# Reshaping a minibinder against a bacterial effector-binding domain

Let's begin with the starting design, an 88-residue helical minibinder lying against the effector-binding domain of a bacterial transcriptional regulator.

Target: MIDTPQIVQTDEQPAAVIHLVVSCAEIVEAMDSAIAEVLSTLAAQGLSPAGPCFSFHRRRPTDTFDFEVGFPVDRPLNPAGRVRMGKLPAAKVARTVYRGGYEGLGTAWGQFCAWIDAEGLNPQDCLWERYVSGPESNPDPATWRTELNRPLVP

Starting design: KKAEAFIKFNERLEKAVKDNPKLLLILHMVAWWFADDDDDEEVEVEEVEDEELVAIIKELSKTASPAEFYKELKKRIREAVERKRAQQ

Predicted complex (target, then binder):
Amino acid sequence: MIDTPQIVQTDEQPAAVIHLVVSCAEIVEAMDSAIAEVLSTLAAQGLSPAGPCFSFHRRRPTDTFDFEVGFPVDRPLNPAGRVRMGKLPAAKVARTVYRGGYEGLGTAWGQFCAWIDAEGLNPQDCLWERYVSGPESNPDPATWRTELNRPLVP
Amino acid sequence: KKAEAFIKFNERLEKAVKDNPKLLLILHMVAWWFADDDDDEEVEVEEVEDEELVAIIKELSKTASPAEFYKELKKRIREAVERKRAQQ
Repeated sequence: MIDTPQIVQTDEQPAAVIHLVVSCAEIVEAMDSAIAEVLSTLAAQGLSPAGPCFSFHRRRPTDTFDFEVGFPVDRPLNPAGRVRMGKLPAAKVARTVYRGGYEGLGTAWGQFCAWIDAEGLNPQDCLWERYVSGPESNPDPATWRTELNRPLVP
Repeated sequence: KKAEAFIKFNERLEKAVKDNPKLLLILHMVAWWFADDDDDEEVEVEEVEDEELVAIIKELSKTASPAEFYKELKKRIREAVERKRAQQ
């Protein structure tokens, strides 16, 4: 289930990211590999994440998904391997939190998009998710929280 | 209306694949796309058993583009429903 959505103004958030352009067949392994590489690269430079893992999608998928995955940072990193500096944008966004296991995320987006439409808001063709808590912090899916962010046209 | 139809359809899919993290990720990533631009076509997804629905989703996860996933899925479900009805 999702919390009542809100409209918020975000600040720009620097991040260590890997940019992925992958098919349905590739996405699971590519995502796992990228997350591990970002964390390893941060650790090798004496850095640690400044917040939760996120995925940031700048366009609708086509033959491939096209998104960045990574972690916020509060200090610059030196690019290494696939890992680069990126950012979450400063933007006016519709935002909600989904509570539950990942099997409900698709439905949560459906409910969230319905709210955006019902409010007469005009979303951009991009979005990001922040994985606030998940299996790494607690094995019980009822405790998991995923933040959904949909930028709006000003 | 369109949002309600998408939500019901997607809930059925997620229920069928709830124990398959790979398929759930794919459905989640595609759902963002279709939650925004869902078409009016409705299929009787409840007439397809879990095992067959999982098999369809698995095949499409290997063969379909993200942009065409939902349309191809509805086509395969419609064909499965027609086969089942023809056997009754």

The binder's first helix runs along the target helix bearing Gly106 and Thr107. Its second helix reaches toward the target's strands, and the start of its fourth meets the target's loop around Pro61.

All structures here are computed, and every shift in binding is a model's prediction about the interface rather than a measurement. Each design makes changes to the parent sequence, the best binder so far.

## 1. L24R and P66H

The binder's Leu24 rests against target Glu103, while Pro66 nestles between target Cys24 and the loop from Pro61 to Phe65. Introducing L24R and P66H will, the model predicts, sharply lower binding.

Arg24 touches Glu103 without forming a salt bridge. His66 keeps most of proline's neighbors, but binder Ser61 loses its backbone hydrogen bond to target Ala25. Losing the rigid proline may unsettle this corner, though either change could be responsible.

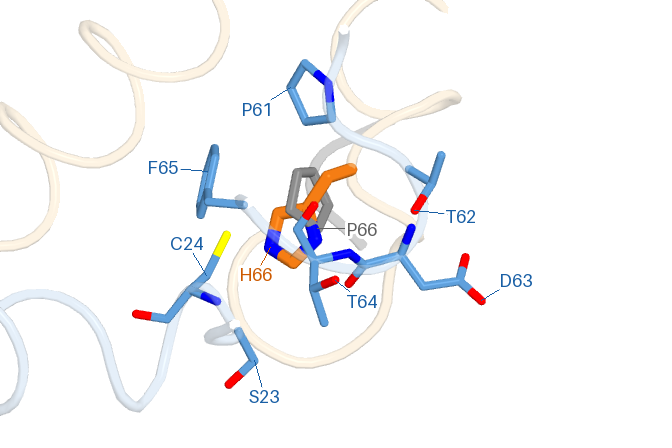
P66H beside target Cys24 and Pro61 to Phe65, with the old side chain gray, the new one orange and target residues blue. Each close-up shows one of several predicted models, with close polar atoms joined by dashes; the text follows the consensus of the predictions, so the two can differ.

## 2. L24N and V30R

Here Leu24, next to target Glu103, changes along with Val30, which touches target Phe65. Predicted binding with L24N and V30R worsens.

Asn24 adds a hydrogen bond to Glu103's backbone, and Arg30 still meets Phe65. The contacts don't explain the decline, though giving up two hydrophobic side chains may matter.

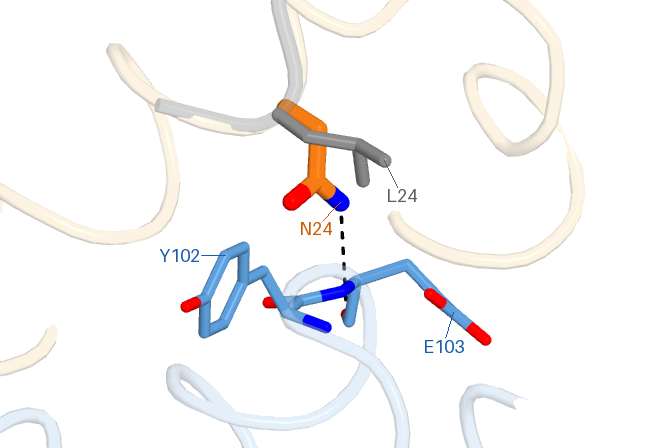
L24N near target Tyr102 and Glu103.

## 3. W32I and W33F

The binder's Trp32 lies against target Trp109 and Leu127. Trp33 touches target Arg60 and Pro61, its backbone hydrogen-bonding to Arg60. What W32I and W33F do, basically, is boost predicted binding.

Both new residues keep those contacts and reach target His57, and Phe33 adds Arg59 and Leu127. Perhaps two adjacent tryptophans are too bulky to settle in together. This becomes the parent sequence.

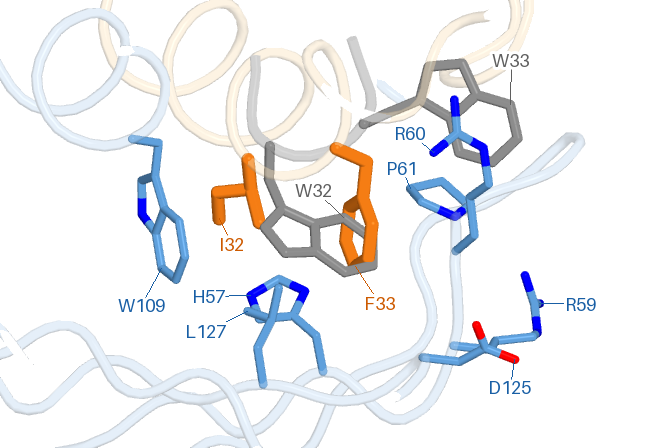
W32I and W33F among target His57, Arg60, Trp109 and Leu127.

## 4. E14K and S65T

The binder's Glu14 hydrogen-bonds to the backbone of target Gly106 and Thr107, and to Thr107's side chain. Ser65 touches target Asp63. Introduced into the parent sequence, E14K and S65T produce a loss in computed binding.

Thr65 keeps its contact, but Lys14 loses all those hydrogen bonds. A carboxylate suits the exposed backbone NH groups at the start of a helix, and lysine probably cannot stand in.

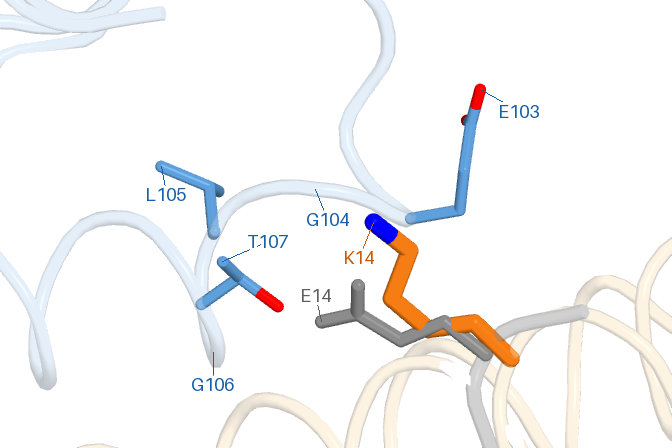
E14K beside target Glu103 to Thr107.

## 5. E14F and L24F

Now the hydrogen-bonding Glu14 and Leu24, both neighbors of target Glu103, become aromatic. E14F and L24F, when placed in the parent sequence, shift predicted binding unfavorably.

Phe24 gains target Tyr102, but Phe14 touches only Glu103. Again, the missing hydrogen bonds are a likely cost.

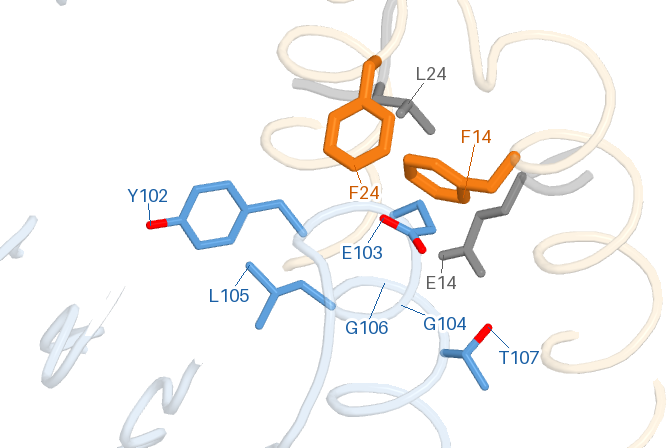
E14F and L24F along target Tyr102 to Thr107.

## 6. N10D and D36S

The binder's Asn10 hydrogen-bonds to target Thr107, and Asp36 forms salt bridges with target Arg60 and Arg150. Relative to the parent sequence, N10D and D36S make the modelled interaction neither stronger nor weaker.

Asp10 adds a bond to Thr107's backbone, while Ser36 trades the salt bridges for contact with target Cys113. Either the bridges matter little or the effects cancel. The parent sequence stays.

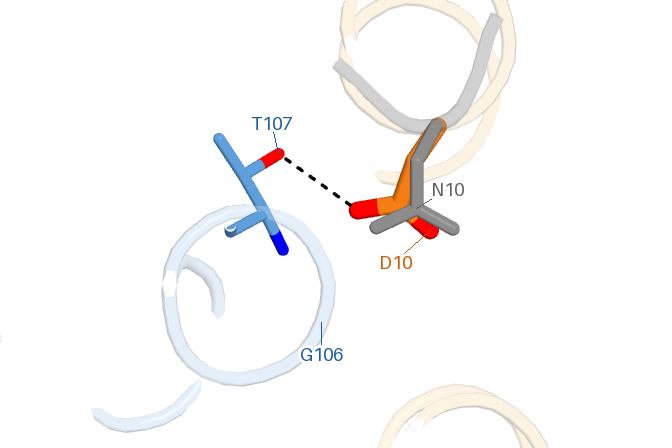
N10D beside target Gly106 and Thr107.

## 7. L25V and A67S

The binder's Leu25 touches target Val28 and Met31, and Ala67 shares a backbone hydrogen bond with target Thr62. Introducing L25V and A67S is expected to leave binding intact.

Val25 loses Met31, while Ser67 adds another bond to Thr62. That may be an even trade, and neither change is kept.

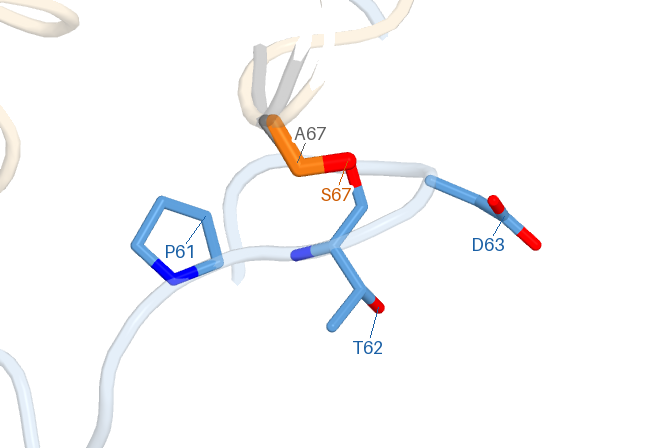
A67S beside target Pro61, Thr62 and Asp63.

## 8. F33Q and F69L

The binder's Phe33 spans target His57, Arg59 to Pro61, and Leu127, whereas Phe69 only grazes target Cys24. Computed binding with F33Q and F69L holds.

Leu69 has no lasting target contact. Gln33 keeps just Arg60 and Pro61, including the backbone hydrogen bond, so the ring appears dispensable. We keep the parent sequence.

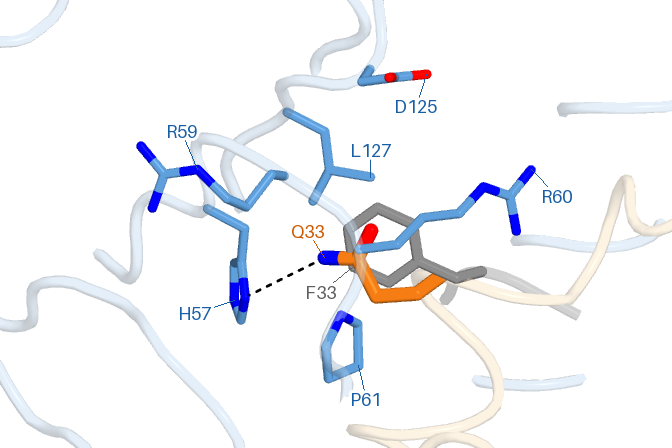
F33Q near target His57, Arg60, Pro61 and Leu127.

## 9. E11S and H28Y

The binder's Glu11 leans on target Thr107. His28 touches target Leu105 and hydrogen-bonds to Glu129. What E11S and H28Y do, in the prediction, is reduce binding.

Ser11 bonds to Thr107, and Tyr28 keeps the Glu129 bond while reaching target Trp109. Binder Ile32 loses target His57, but that also happens in neutral designs. The larger ring may fit poorly, though the contacts don't settle it.

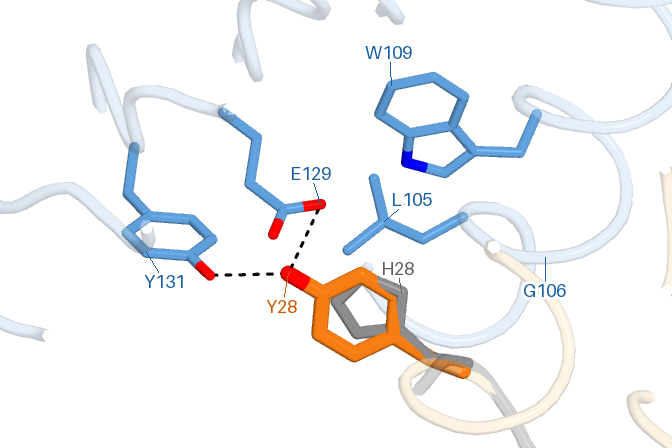
H28Y among target Leu105, Trp109 and Glu129.

## 10. I32K and F33W

The binder's Ile32 touches target His57, Trp109 and Leu127, beside Phe33 on the Arg60 loop. Introduced into the parent sequence, I32K and F33W produce no net change in predicted binding.

Lys32 keeps its hydrophobic contacts, hydrogen-bonds to His57 and forms a salt bridge with target Glu129. Trp33 extends to target Asp125 and Cys126. The cost of burying a charge may offset these additions, and the pair is set aside.

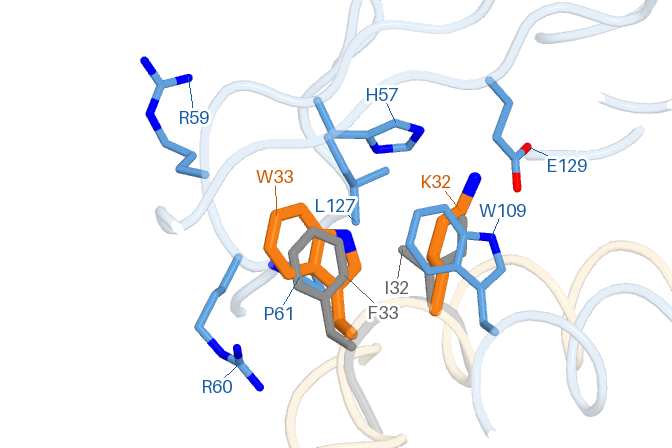
I32K and F33W near target His57, Arg60, Trp109 and Glu129.

## 11. F33Y and A64G

Phe33, against the target's His57 and Arg60 loop, changes together with Ala64, which skims target Cys24. F33Y and A64G, when placed in the parent sequence, leave modelled binding where it was.

Tyr33 gains a hydrogen bond to His57 but loses target Leu127, and Gly64 stays peripheral. Position 33 looks tolerant, and the parent sequence stands.

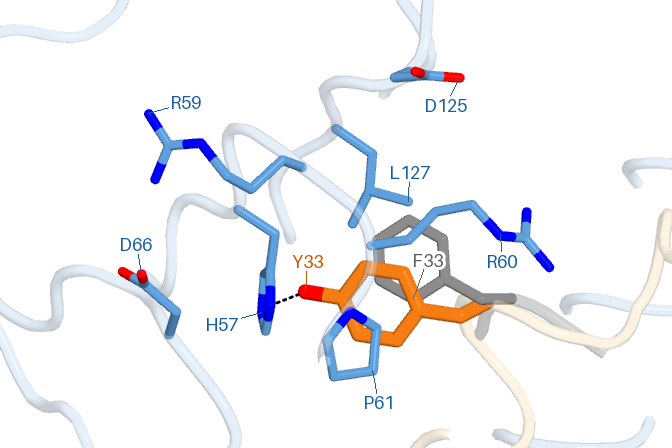
F33Y near target His57, Arg60, Pro61 and Leu127.

## 12. I32M and D37E

The binder's Ile32 sits among target His57, Trp109 and Leu127, while Asp37 now only brushes target Arg60. Relative to the parent sequence, I32M and D37E make the predicted interaction stronger.

Met32 keeps all three neighbors and reaches target Glu129, while Glu37 makes no persistent contact. A long, flexible, uncharged side chain plausibly fills this pocket better, though we never see the changes apart. Both go forward in the new parent sequence.

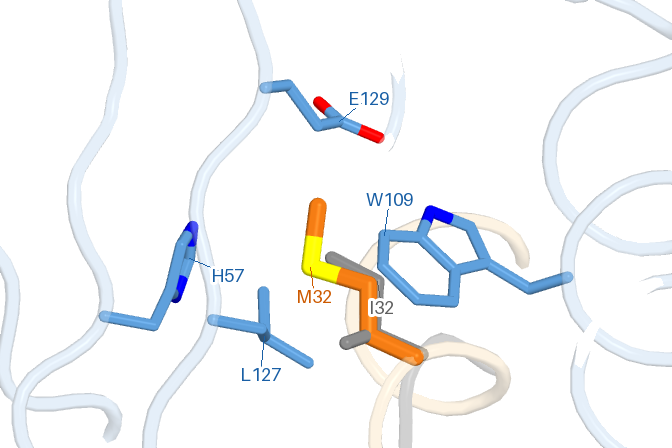
I32M among target His57, Trp109, Leu127 and Glu129.

## 13. M29F and S61A

The binder's Met29 fits among target Ile27, His57, Phe65 and Phe67. Ser61 makes its backbone bond to target Ala25. Introducing M29F and S61A should, by the model, leave binding intact.

Phe29 keeps those neighbors and adds target Met31, so the pocket seems to accept a ring. Ala61 preserves the backbone bond, which needs no hydroxyl. Neither change is adopted.

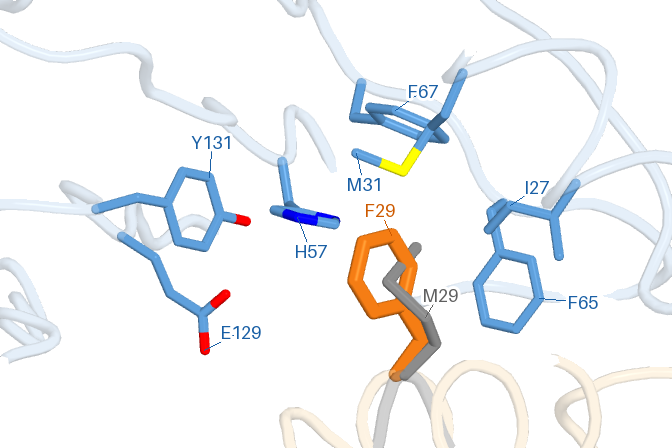
M29F among target Ile27, Met31, His57, Phe65 and Phe67.

## 14. M29V and M32N

The binder's two methionines flank target His57, with Met29 toward Phe67 and Met32 toward Trp109. Predicted binding with M29V and M32N worsens greatly.

Val29 loses His57 and Phe67. Asn32 hydrogen-bonds to Trp109 but loses His57 and target Glu129. Shortening both side chains probably leaves the center underfilled.

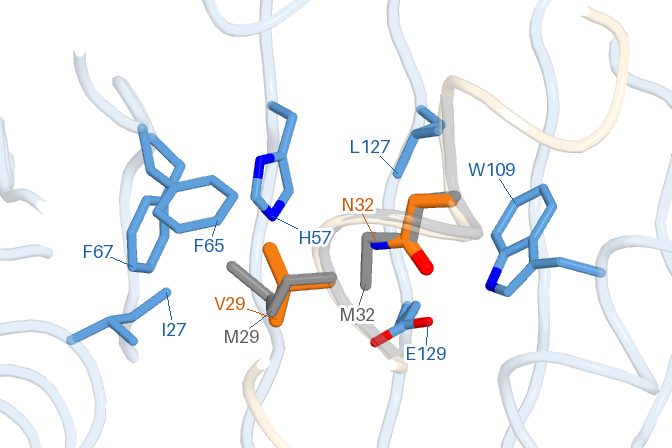
M29V and M32N near target His57, Phe65, Phe67 and Trp109.

## 15. H28F and M29F

His28 touches target Leu105 and bonds to Glu129, while Met29 occupies the pocket by target Phe65 and Phe67. What H28F and M29F do, basically, is reduce computed binding.

Phe28 reaches target Trp109 but loses the hydrogen bond, and Phe29 exchanges Phe67 for target Met31. Design 13 tolerated M29F, so suspicion falls on H28F. Tyrosine kept the bond in design 9, which also declined, so ring size may matter too.

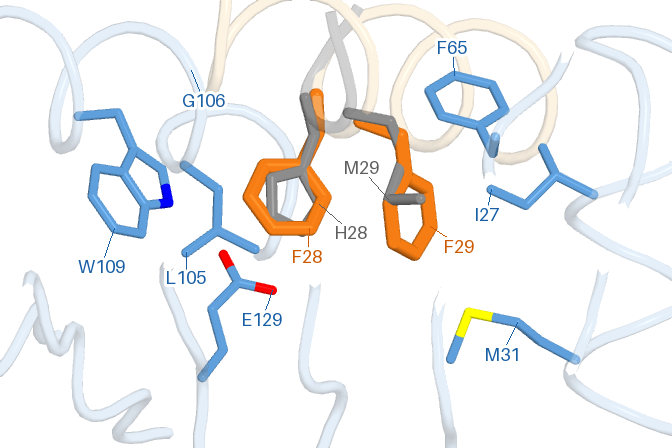
H28F and M29F near target Met31, Phe65, Leu105 and Glu129.

## 16. K62Q and P66D

The binder's Lys62 makes glancing contact with target Ala25, and Pro66 sits between target Cys24 and the Pro61 loop. Introduced into the parent sequence, K62Q and P66D produce a large loss in predicted binding.

Gln62 has no stable contact, and Asp66 retains only target Pro61 and Phe65. As in design 1, the backbone bond to Ala25 disappears, suggesting that proline holds this corner in shape.

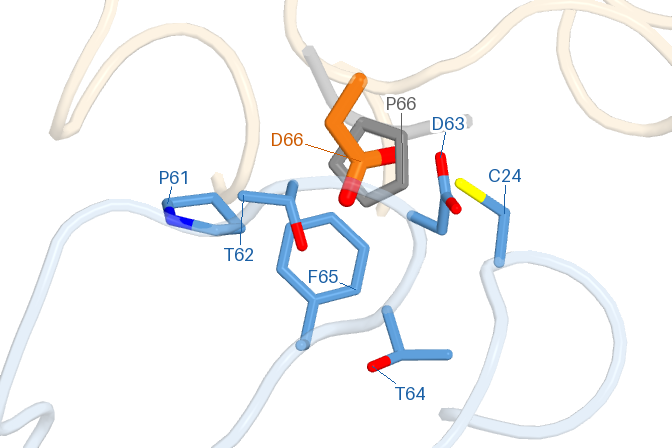
P66D beside target Cys24 and Pro61 to Phe65.

## What this target wants

The best overall is design 12, which differs from the start by W32M, W33F and D37E and has a confidently predicted interface.

Final design: KKAEAFIKFNERLEKAVKDNPKLLLILHMVAMFFADEDDDEEVEVEEVEDEELVAIIKELSKTASPAEFYKELKKRIREAVERKRAQQ

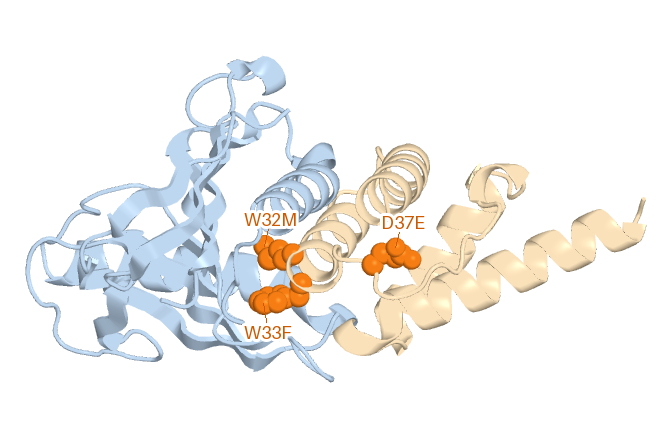
The final complex, with the target pale blue, the binder pale orange and side chains that differ from the start as orange spheres.

Remember that the changes came in pairs, so individual roles are inferences. At the center, the predictions favor substantial hydrophobic side chains at binder positions 29 and 32: methionine or phenylalanine at 29, and preferably methionine at 32. Position 33 accepts several side chains, all preserving its backbone bond to target Arg60.

Around that center, they favor Glu14 capping the target helix at Gly106 and Thr107, compact His28 facing target Glu129, and Pro66 against the target's loop. Leu24 is the cautious choice, since every design replacing it falls behind.

They disfavor shortening 29 and 32 together, putting larger rings at 28, and replacing Glu14 or Pro66. Extra hydrogen bonds and salt bridges often bring no predicted gain, so attend first to how well the side chains fit.